# Reading a nanobody's interface with a cupin protein

The starting design is a nanobody (VHH) that rests against strands and adjoining loops of a cupin domain-containing protein from Candidatus Hydrogenedentes. All structures and binding effects here are computed, not measured.

Target sequence: MDSRPYLKVNAETQDKERSICGFRQRLLKKEDGAPTSVTRLRTDNAQAHWHRHTHEYYYVLSGEGAIIIDGEEVPVKAGDCVWIRPGHLHQAVGNFEALIMGTPPFDYDDVIMEPPGA

Starting nanobody: QVQLVESGGGMVQPGGSLRLSCAASGFTFSKYFMAWVRRAPGKGPEWVSTILGITGITYYADSVKGRFTISRDNAKNTLYLQMNSLKPEDTALYYCARNGRYHLSLSPDALDYWGQGTQVTVSS

A model of the two together, with the target as the first chain:
């Protein structure tokens, strides 16, 4: 058990990893015991997916693009915050950078590539 | 009924240019991603380019990047493909098509309605 009241992470100290949505730097993860995961993402060839349990949030830091949510093109720009409830297919498109938050934290087993209800 | 009608094909010499148009009707054009697909002689369909409905973000196959430009005019329900620096390898039947998936897919398999196509022939 970590006795400190906080965990501080700078994105520039985190490995840039390829994910299904682009290139990510994980800041707070499930393994840290935090109630919410936090990831810095640069979108690139993102795959459509959805979650059974995790609420997903995008806060757009820079650039422009869209998030396709259940087939609807939702344009995004810096400063936009988008909440995607569980159960909805989504795909980031275009070239933007965002903080991605998931509550509860993202889990590999909770990333579903097959369309819901298909 | 969904209809997609292409025009603007023809014969050009290598290095030439053509502009294809596609008139769309029977659906809310601006809600759909639109694509160009081509079928060269003896080959299966090859995805060429896609454009999103609202933001206008564009995607291109590597074989056409820098030479082709996809665009749309939502007020006129029209899709375009400007083809510059044409090569003999661009010879094909070009189809206008509509994305039928609930996500972006850069594949002929994602397209639910296709036009009849317009022939582009690049030869000396």
């Amino acid at each position: 058990m970590d006795s400190r009241p906080y965990l501080k992470v700078n994105a520039e100290t985190q490995d840039k990893e390829r994910s299904i949505c682009g290139f990510r730097q994980r800041l707070l993860k499930k393994e840290d015991g935090a109630p919410t995961s936090v990831t810095r993402l640069r979108t690139d060839n993102a795959q459509a997916h959805w979650h059974r349990h995790t609420h997903e949030y995008y806060y757009v830091l820079s650039g422009e693009g869209a998030i396709i949510i259940d087939g609807e093109e939702v344009p995004v720009k810096a400063g936009d915050c988008v909440w995607i409830r569980p159960g909805h297919l989504h795909q980031a498109v275009g070239n933007f950078e965002a903080l991605i938050m998931g509550t509860p934290p993202f889990d590999y087993d909770d990333v579903i590539m097959e369309p819901p209800g298909a | 009924q969904v209809q997609l009608v292409e025009s603007g094909g023809g014969m050009v010499q290598p290095g030439g240019s053509l502009r294809l148009s596609c008139a769309a009707s029977g659906f809310t054009f601006s809600k759909y991603f639109m694509a160009w697909v081509r079928r060269a002689p003896g080959k299966g369909p090859e995805w060429v380019s896609t454009i999103l409905g609202i933001t206008g973000i564009t995607y291109y196959a590597d074989s056409v990047k820098g030479r082709f430009t996809i665009s749309r005019d939502n007020a006129k329900n029209t899709l375009y493909l400007q083809m510059n620096s044409l090569k003999p390898e661009d010879t094909a039947l070009y189809y206008c098509a509509r994305n039928g998936r609930y996500h972006l897919s850069l594949s002929p398999d994602a397209l639910d309605y296709w036009g009849q196509g317009t022939q582009v022939t690049v030869s000396s």

Numbering runs sequentially along each chain and follows no antibody scheme. The nanobody's CDR2 loop gathers around target Glu73, hydrogen bonding to it through the backbones of Gly53, Ile54 and Thr55. Phe33 in CDR1 touches the same glutamate, while CDR3 reaches target Ala48, Asp70, Gly71, Gln91 and Val93.

Each candidate carries swaps in the nanobody and is compared with its parent, the best design so far.

## H103N/L111A

In CDR3, His103 touches target Ala48, and Leu111 has no lasting target contact. What happens with asparagine and alanine in their places?

The candidate is predicted to bind more weakly. Asn103 still touches Ala48 and Ala111 remains unengaged, so the contacts do not explain the decline.

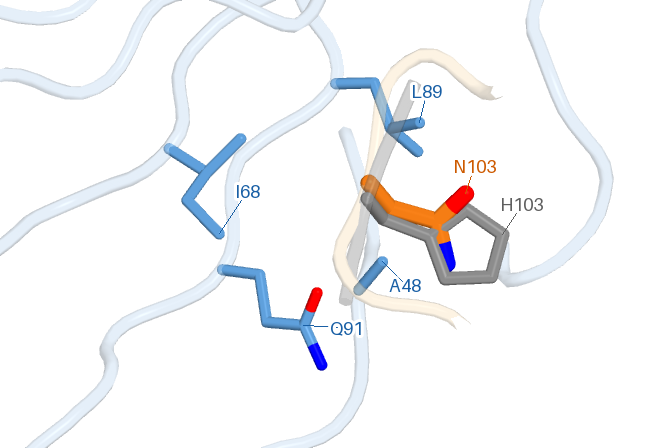
H103N near Ala48, Ile68, Leu89 and Gln91, with the old side chain gray, the new one orange and these target residues blue. Only one of the repeated predictions is pictured each time, with dashes for its possible hydrogen bonds; only those that persist from model to model count as bonds in the text.

## H103M/L104N

Leu104 lies against target Val93, and its backbone hydrogen bonds to target Gln91. What if it becomes asparagine while His103, beside Ala48, becomes methionine?

These swaps are predicted to diminish binding sharply. Met103 shifts to Gln91, Asn104 holds no steady contact, and Tyr102 loses its backbone bond to target Gly71. The disturbance seems to spread along CDR3.

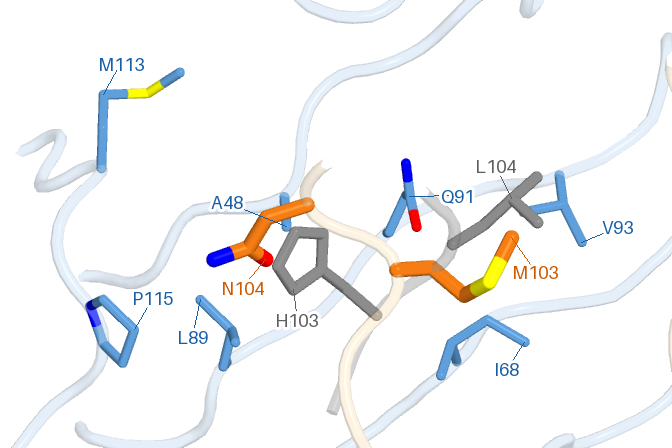
H103M/L104N with target Ala48, Leu89, Gln91 and Val93.

## L52I/Y102F

Leu52 in CDR2 touches target Glu73 and Val93, while Tyr102 covers target Asp70 and Gly71. How do two conservative swaps fare?

They are expected to hurt. Ile52 misses Val93, Phe102 keeps Gly71 but misses Asp70, and Phe33 leaves Glu73. Even similar side chains may loosen the fit when a branch moves or a hydroxyl disappears.

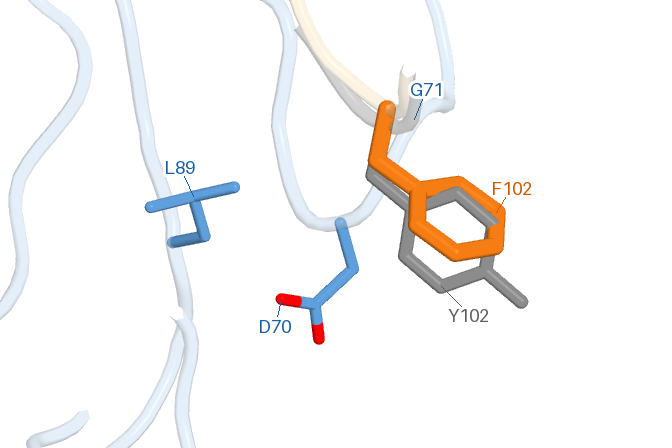
Y102F beside target Asp70, Gly71 and Leu89.

## F33Y/T55Y

Phe33 contacts target Ile68 and Glu73. Thr55 hydrogen bonds to Glu73 and touches target Pro75. What does tyrosine do at both positions?

This candidate is expected to be a much weaker binder, and it cannot be placed reliably on the target. A large ring replacing the compact threonine may crowd Glu73, though there are no contacts to confirm this.

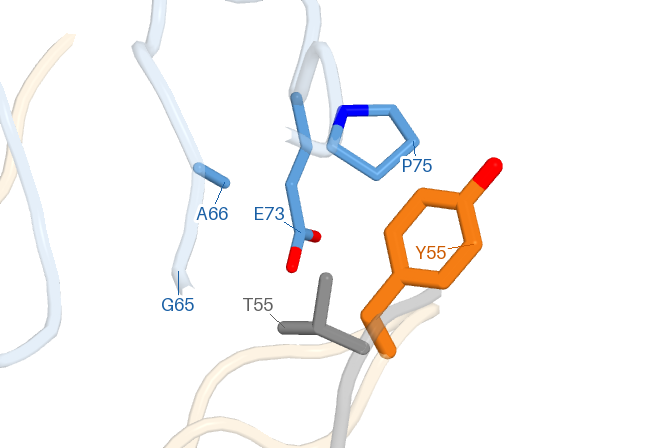
T55Y with target Ala66, Glu73 and Pro75.

## I54H/I57N

Ile54 sits against target Glu73, and Ile57 against target Gly65, Val93 and Gly94. What follows when both CDR2 residues become more polar?

Predicted binding falls steeply, and the binding orientation is uncertain. Lost hydrophobic packing is a plausible cause, but neither swap can be singled out.

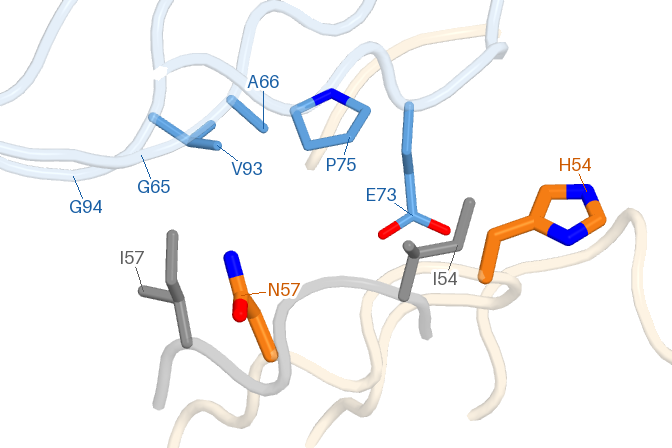
I54H/I57N near target Gly65, Glu73, Pro75 and Val93.

## F33N/L52V

Between them, Phe33 and Leu52 cover target Ile68, Glu73 and Val93. What is the effect of shrinking both?

The candidate is predicted to bind far more weakly. No dependable complex emerges, perhaps because too little nonpolar surface remains to meet the target's strands.

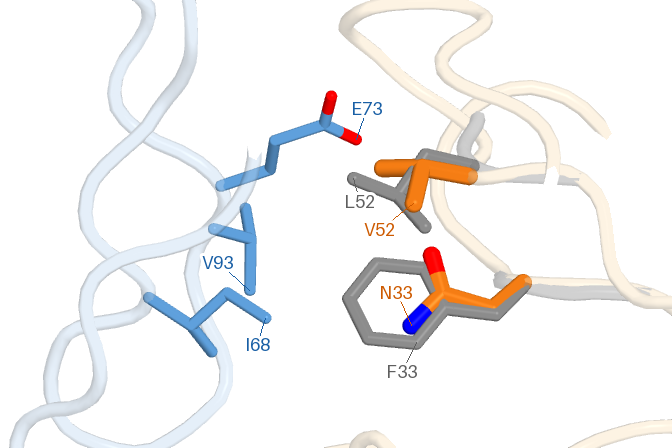
F33N/L52V overlaid on the parent's pose, with target Ile68, Glu73 and Val93.

## N99T/H103S

Asn99 in CDR3 has no steady target partner, while His103 meets target Ala48. How do threonine and serine compare?

The pair is predicted to diminish binding. Thr99 stays unengaged, and Ser103 only grazes target Ala48, Ile68, Leu89 and Gln91. Ile54 gains target Pro75, but Leu52 loses target Val93. Serine is probably too small to fill its site.

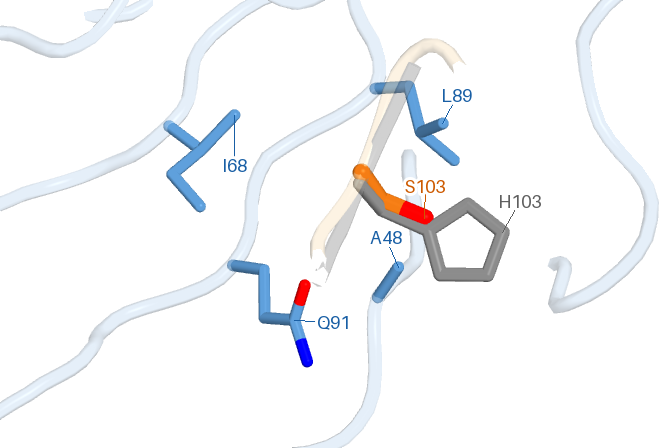
H103S among target Ala48, Ile68, Leu89 and Gln91.

## F33Y/I57L

Phe33 rests on target Ile68 and Glu73, and Ile57 on target Gly65, Val93 and Gly94. What comes of adding a hydroxyl to one and moving a branch in the other?

A weaker binder is expected. Tyr33 hydrogen bonds to the backbone of target Gly71 but leaves Glu73, Leu57 keeps only Val93, and Ile54 picks up target Pro75. The gains apparently do not repay the lost packing.

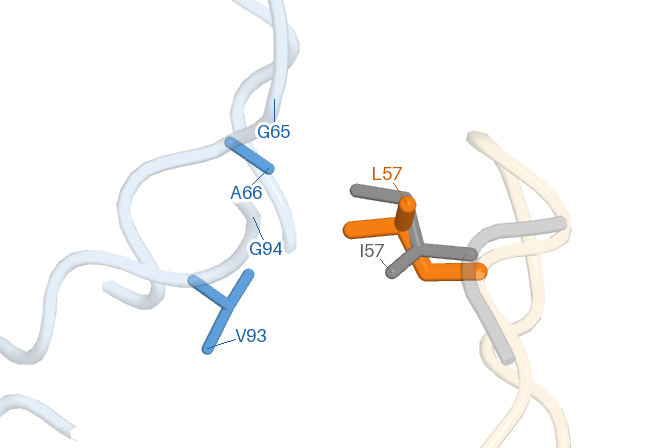
I57L beside target Gly65, Val93 and Gly94.

## G53S/H103Y

Gly53 meets target Glu73 through its backbone alone, and His103 touches target Ala48. What happens when both grow?

The swaps are predicted to boost binding, and this candidate becomes the parent. Ser53 adds a side-chain hydrogen bond to Glu73, Tyr103 spans target Ala48 and Leu89, and Ile54 gains target Pro75. A small hydroxyl suits a carboxylate and a broad ring suits a nonpolar patch, so either swap or both may contribute.

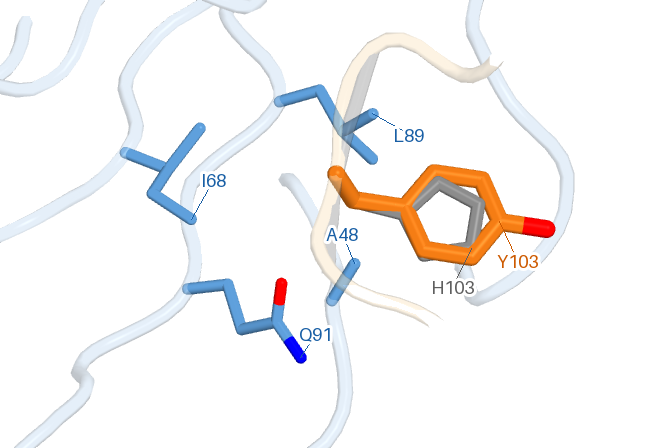
H103Y among target Ala48, Ile68, Leu89 and Gln91.

## I57L/L104N

In the new parent, Ile57 touches target Gly65, while Leu104 engages target Gln91 and Val93. How do leucine at 57 and asparagine at 104 perform?

They are expected to hurt badly. Leu57 moves to target Val93 and Gly94, and Asn104 keeps the backbone bond to Gln91 but loses Val93. Both candidates with L104N fare poorly, suggesting that leucine's nonpolar contact matters.

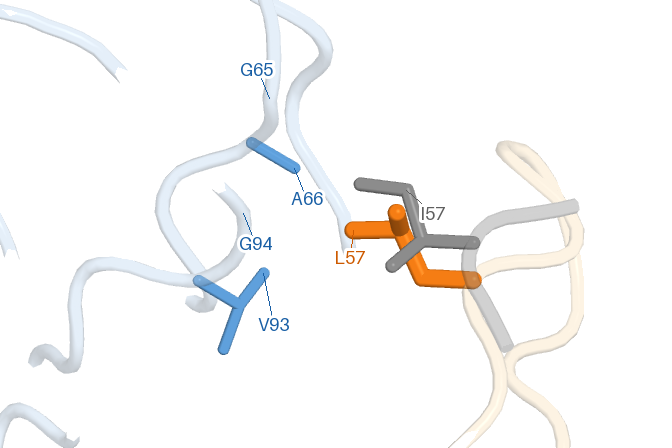
I57L with target Gly65, Ala66, Val93 and Gly94.

## I54G/Y103L

Ile54 lies against target Glu73 and Pro75, and Tyr103 against target Ala48 and Leu89. What if the first loses its side chain and the second becomes leucine?

Much weaker binding is predicted, with no trustworthy placement on the target. Glycine removes packing surface and may make CDR2 too flexible, although Y103L could share the responsibility.

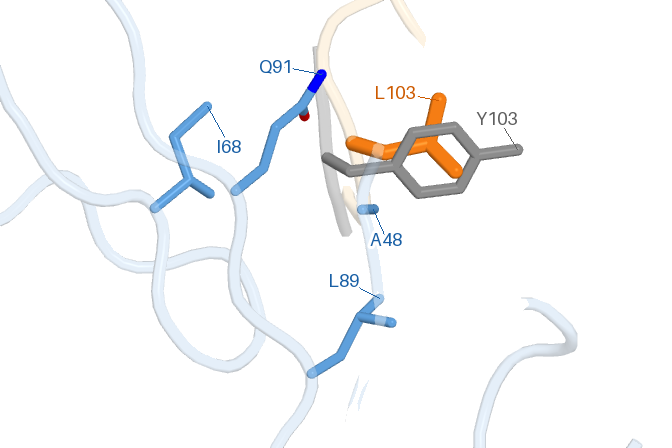
Y103L near target Ala48, Ile68 and Leu89.

## S53N/Y103L

Ser53 offers its hydroxyl to target Glu73. What does asparagine do there, paired with the same swap of Tyr103 over target Ala48 and Leu89?

This candidate is expected to be a far weaker binder. Asn53 retains only the backbone bond, while Leu103 keeps tyrosine's partners. Leu52 and Leu104 both lose target Val93, though Ile57 gains it, which suggests a less favorable seating of the loops.

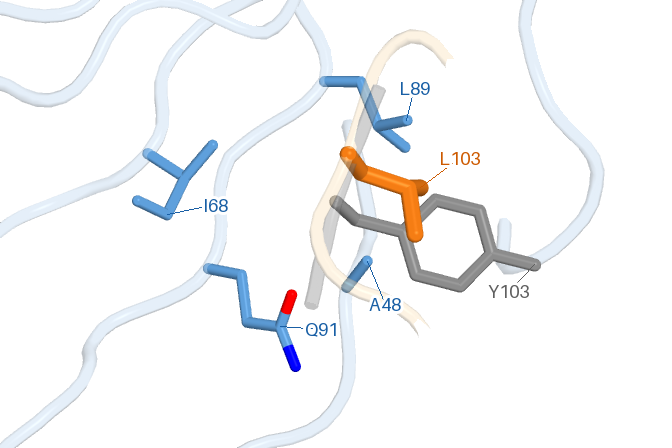
Y103L with target Ala48, Leu89 and Gln91.

## T55W/Y102N

Thr55 hydrogen bonds to target Glu73 and touches target Pro75, while Tyr102 covers target Asp70 and Gly71. What results from enlarging the first and shrinking the second?

The swaps are predicted to diminish binding greatly. The backbone bonds survive and Ile57 gains target Val93, but Trp55 packs only against Pro75 and Asn102 loses its packing. As with T55Y, losing threonine's hydroxyl bond to Glu73 may be costly.

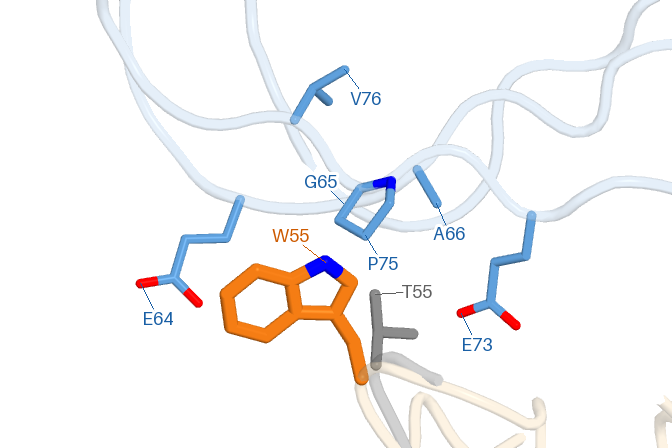
T55W near target Gly65, Ala66, Glu73 and Pro75.

## S53Y/L104W

Ser53 bonds to target Glu73, and Leu104 meets target Gln91 and Val93. How do large aromatic residues fare here?

The candidate is predicted to bind much more weakly, and its position on the target is unresolved. Crowding at either site is a reasonable guess.

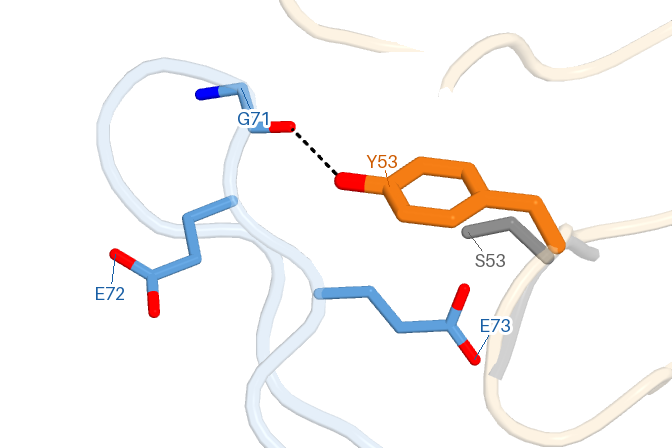
S53Y beside target Gly71, Glu72 and Glu73.

## S53H/Y102H

What if histidine replaces both Ser53, which bonds to target Glu73, and Tyr102, which rests on target Asp70 and Gly71?

The change is expected to hurt. Each histidine reproduces its predecessor's contacts, hydrogen bonds included, so the contacts leave this result unexplained.

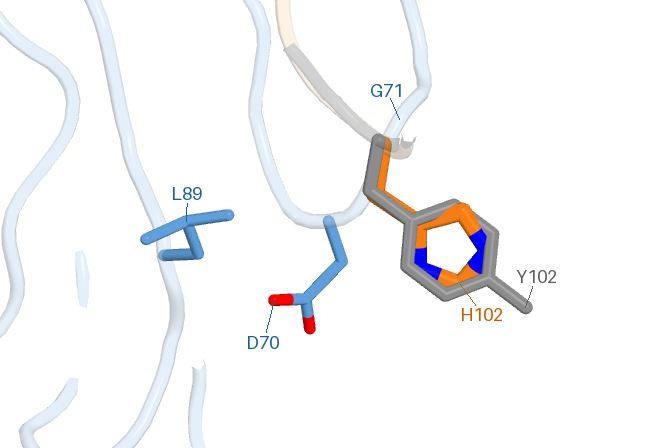
Y102H with target Asp70, Gly71 and Leu89.

## I54K/Y103L

Ile54 touches target Glu73 and Pro75, and Tyr103 touches target Ala48 and Leu89. What does a positive charge near the glutamate do alongside leucine at 103?

A far weaker binder is expected. Both new residues keep the old partners, but Tyr102 loses its packing against target Gly71. Lys54 adds a hydrogen bond to the backbone of Glu73 rather than to its charged group. Every candidate with Y103L drops steeply, hinting that the ring matters, though each also alters CDR2.

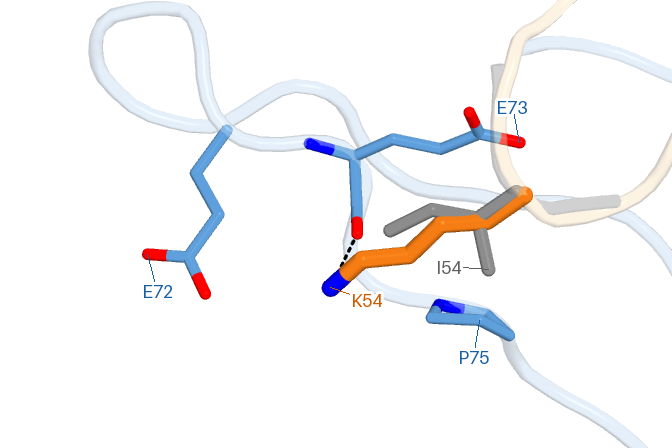
I54K beside target Glu72, Glu73 and Pro75.

## Y59F/Y102L

Tyr59 in CDR2 hydrogen bonds to the backbone of target Gly94, and Tyr102 covers target Asp70 and Gly71. What happens when both become nonpolar?

The candidate is predicted to bind more tightly and takes over as parent. Phe59 trades the hydrogen bond for contact with target Val93, while Leu102 preserves both the packing and the backbone bond to Gly71. Better burial of Val93 may explain the gain, but the swaps are not tested separately.

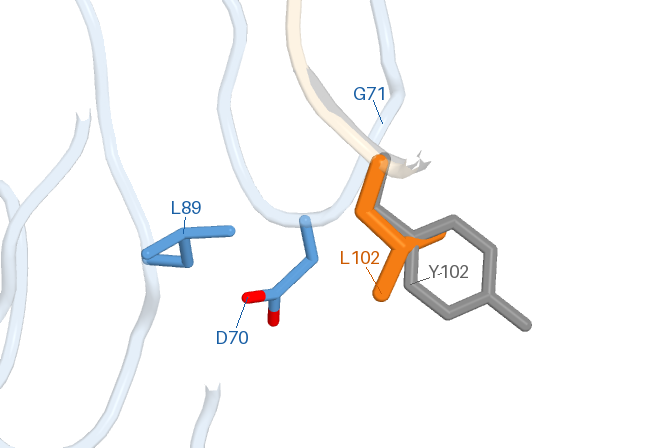
Y102L near target Asp70, Gly71 and Leu89.

## F33Y/F59M

Phe33 contacts target Ile68 and Glu73, and Phe59 now contacts target Val93. How do tyrosine and methionine compare?

They are predicted to diminish binding. Both keep the old partners, Tyr33 adds a bond to the backbone of target Gly71, and Ile57 gains Val93, but Ile54 loses target Pro75. The extra hydroxyl may shift the fit, or flexible methionine may pack less well than a ring.

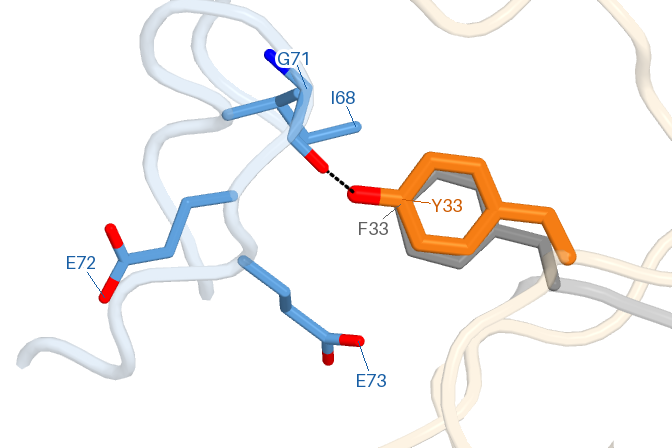
F33Y with target Ile68, Gly71 and Glu73.

## G53S/Y59F/Y102L/H103Y

The best design carries these four swaps and is predicted to bind more tightly than the starting nanobody, with a confidently modelled interface.

Final nanobody: QVQLVESGGGMVQPGGSLRLSCAASGFTFSKYFMAWVRRAPGKGPEWVSTILSITGITFYADSVKGRFTISRDNAKNTLYLQMNSLKPEDTALYYCARNGRLYLSLSPDALDYWGQGTQVTVSS

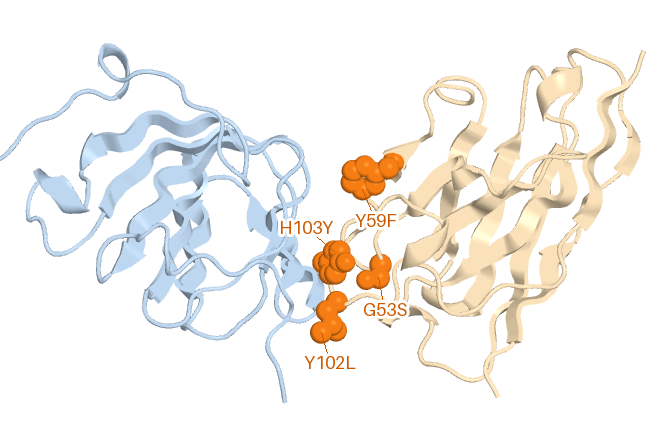
The final complex, with the target pale blue, the nanobody pale orange and the side chains of G53S/Y59F/Y102L/H103Y as orange spheres.

## What this target wants from a binder

The predictions favor a CDR2 that surrounds target Glu73 with hydrogen bonds, from the backbone of positions 53 to 55 and the small hydroxyl side chains of Ser53 and Thr55. Around this polar center they favor nonpolar packing: Phe33 on target Ile68, Ile54 on target Pro75, Ile57 on target Gly65, and Leu52, Phe59 and Leu104 on target Val93.

In CDR3, the favored design has tyrosine at 103 spanning target Ala48 and Leu89, flanked by backbone bonds from 102 and 104 to target Gly71 and Gln91. Leucine suffices at 102.

Because the swaps come in pairs, lessons about single positions remain inferences. Still, the predictions argue against bulky residues at 53 and 55, asparagine or tryptophan at 104, and replacing Phe33, Ile54, Ile57 or Tyr103. An added hydrogen bond does not by itself promise tighter predicted binding, so it is best judged together with the packing around it.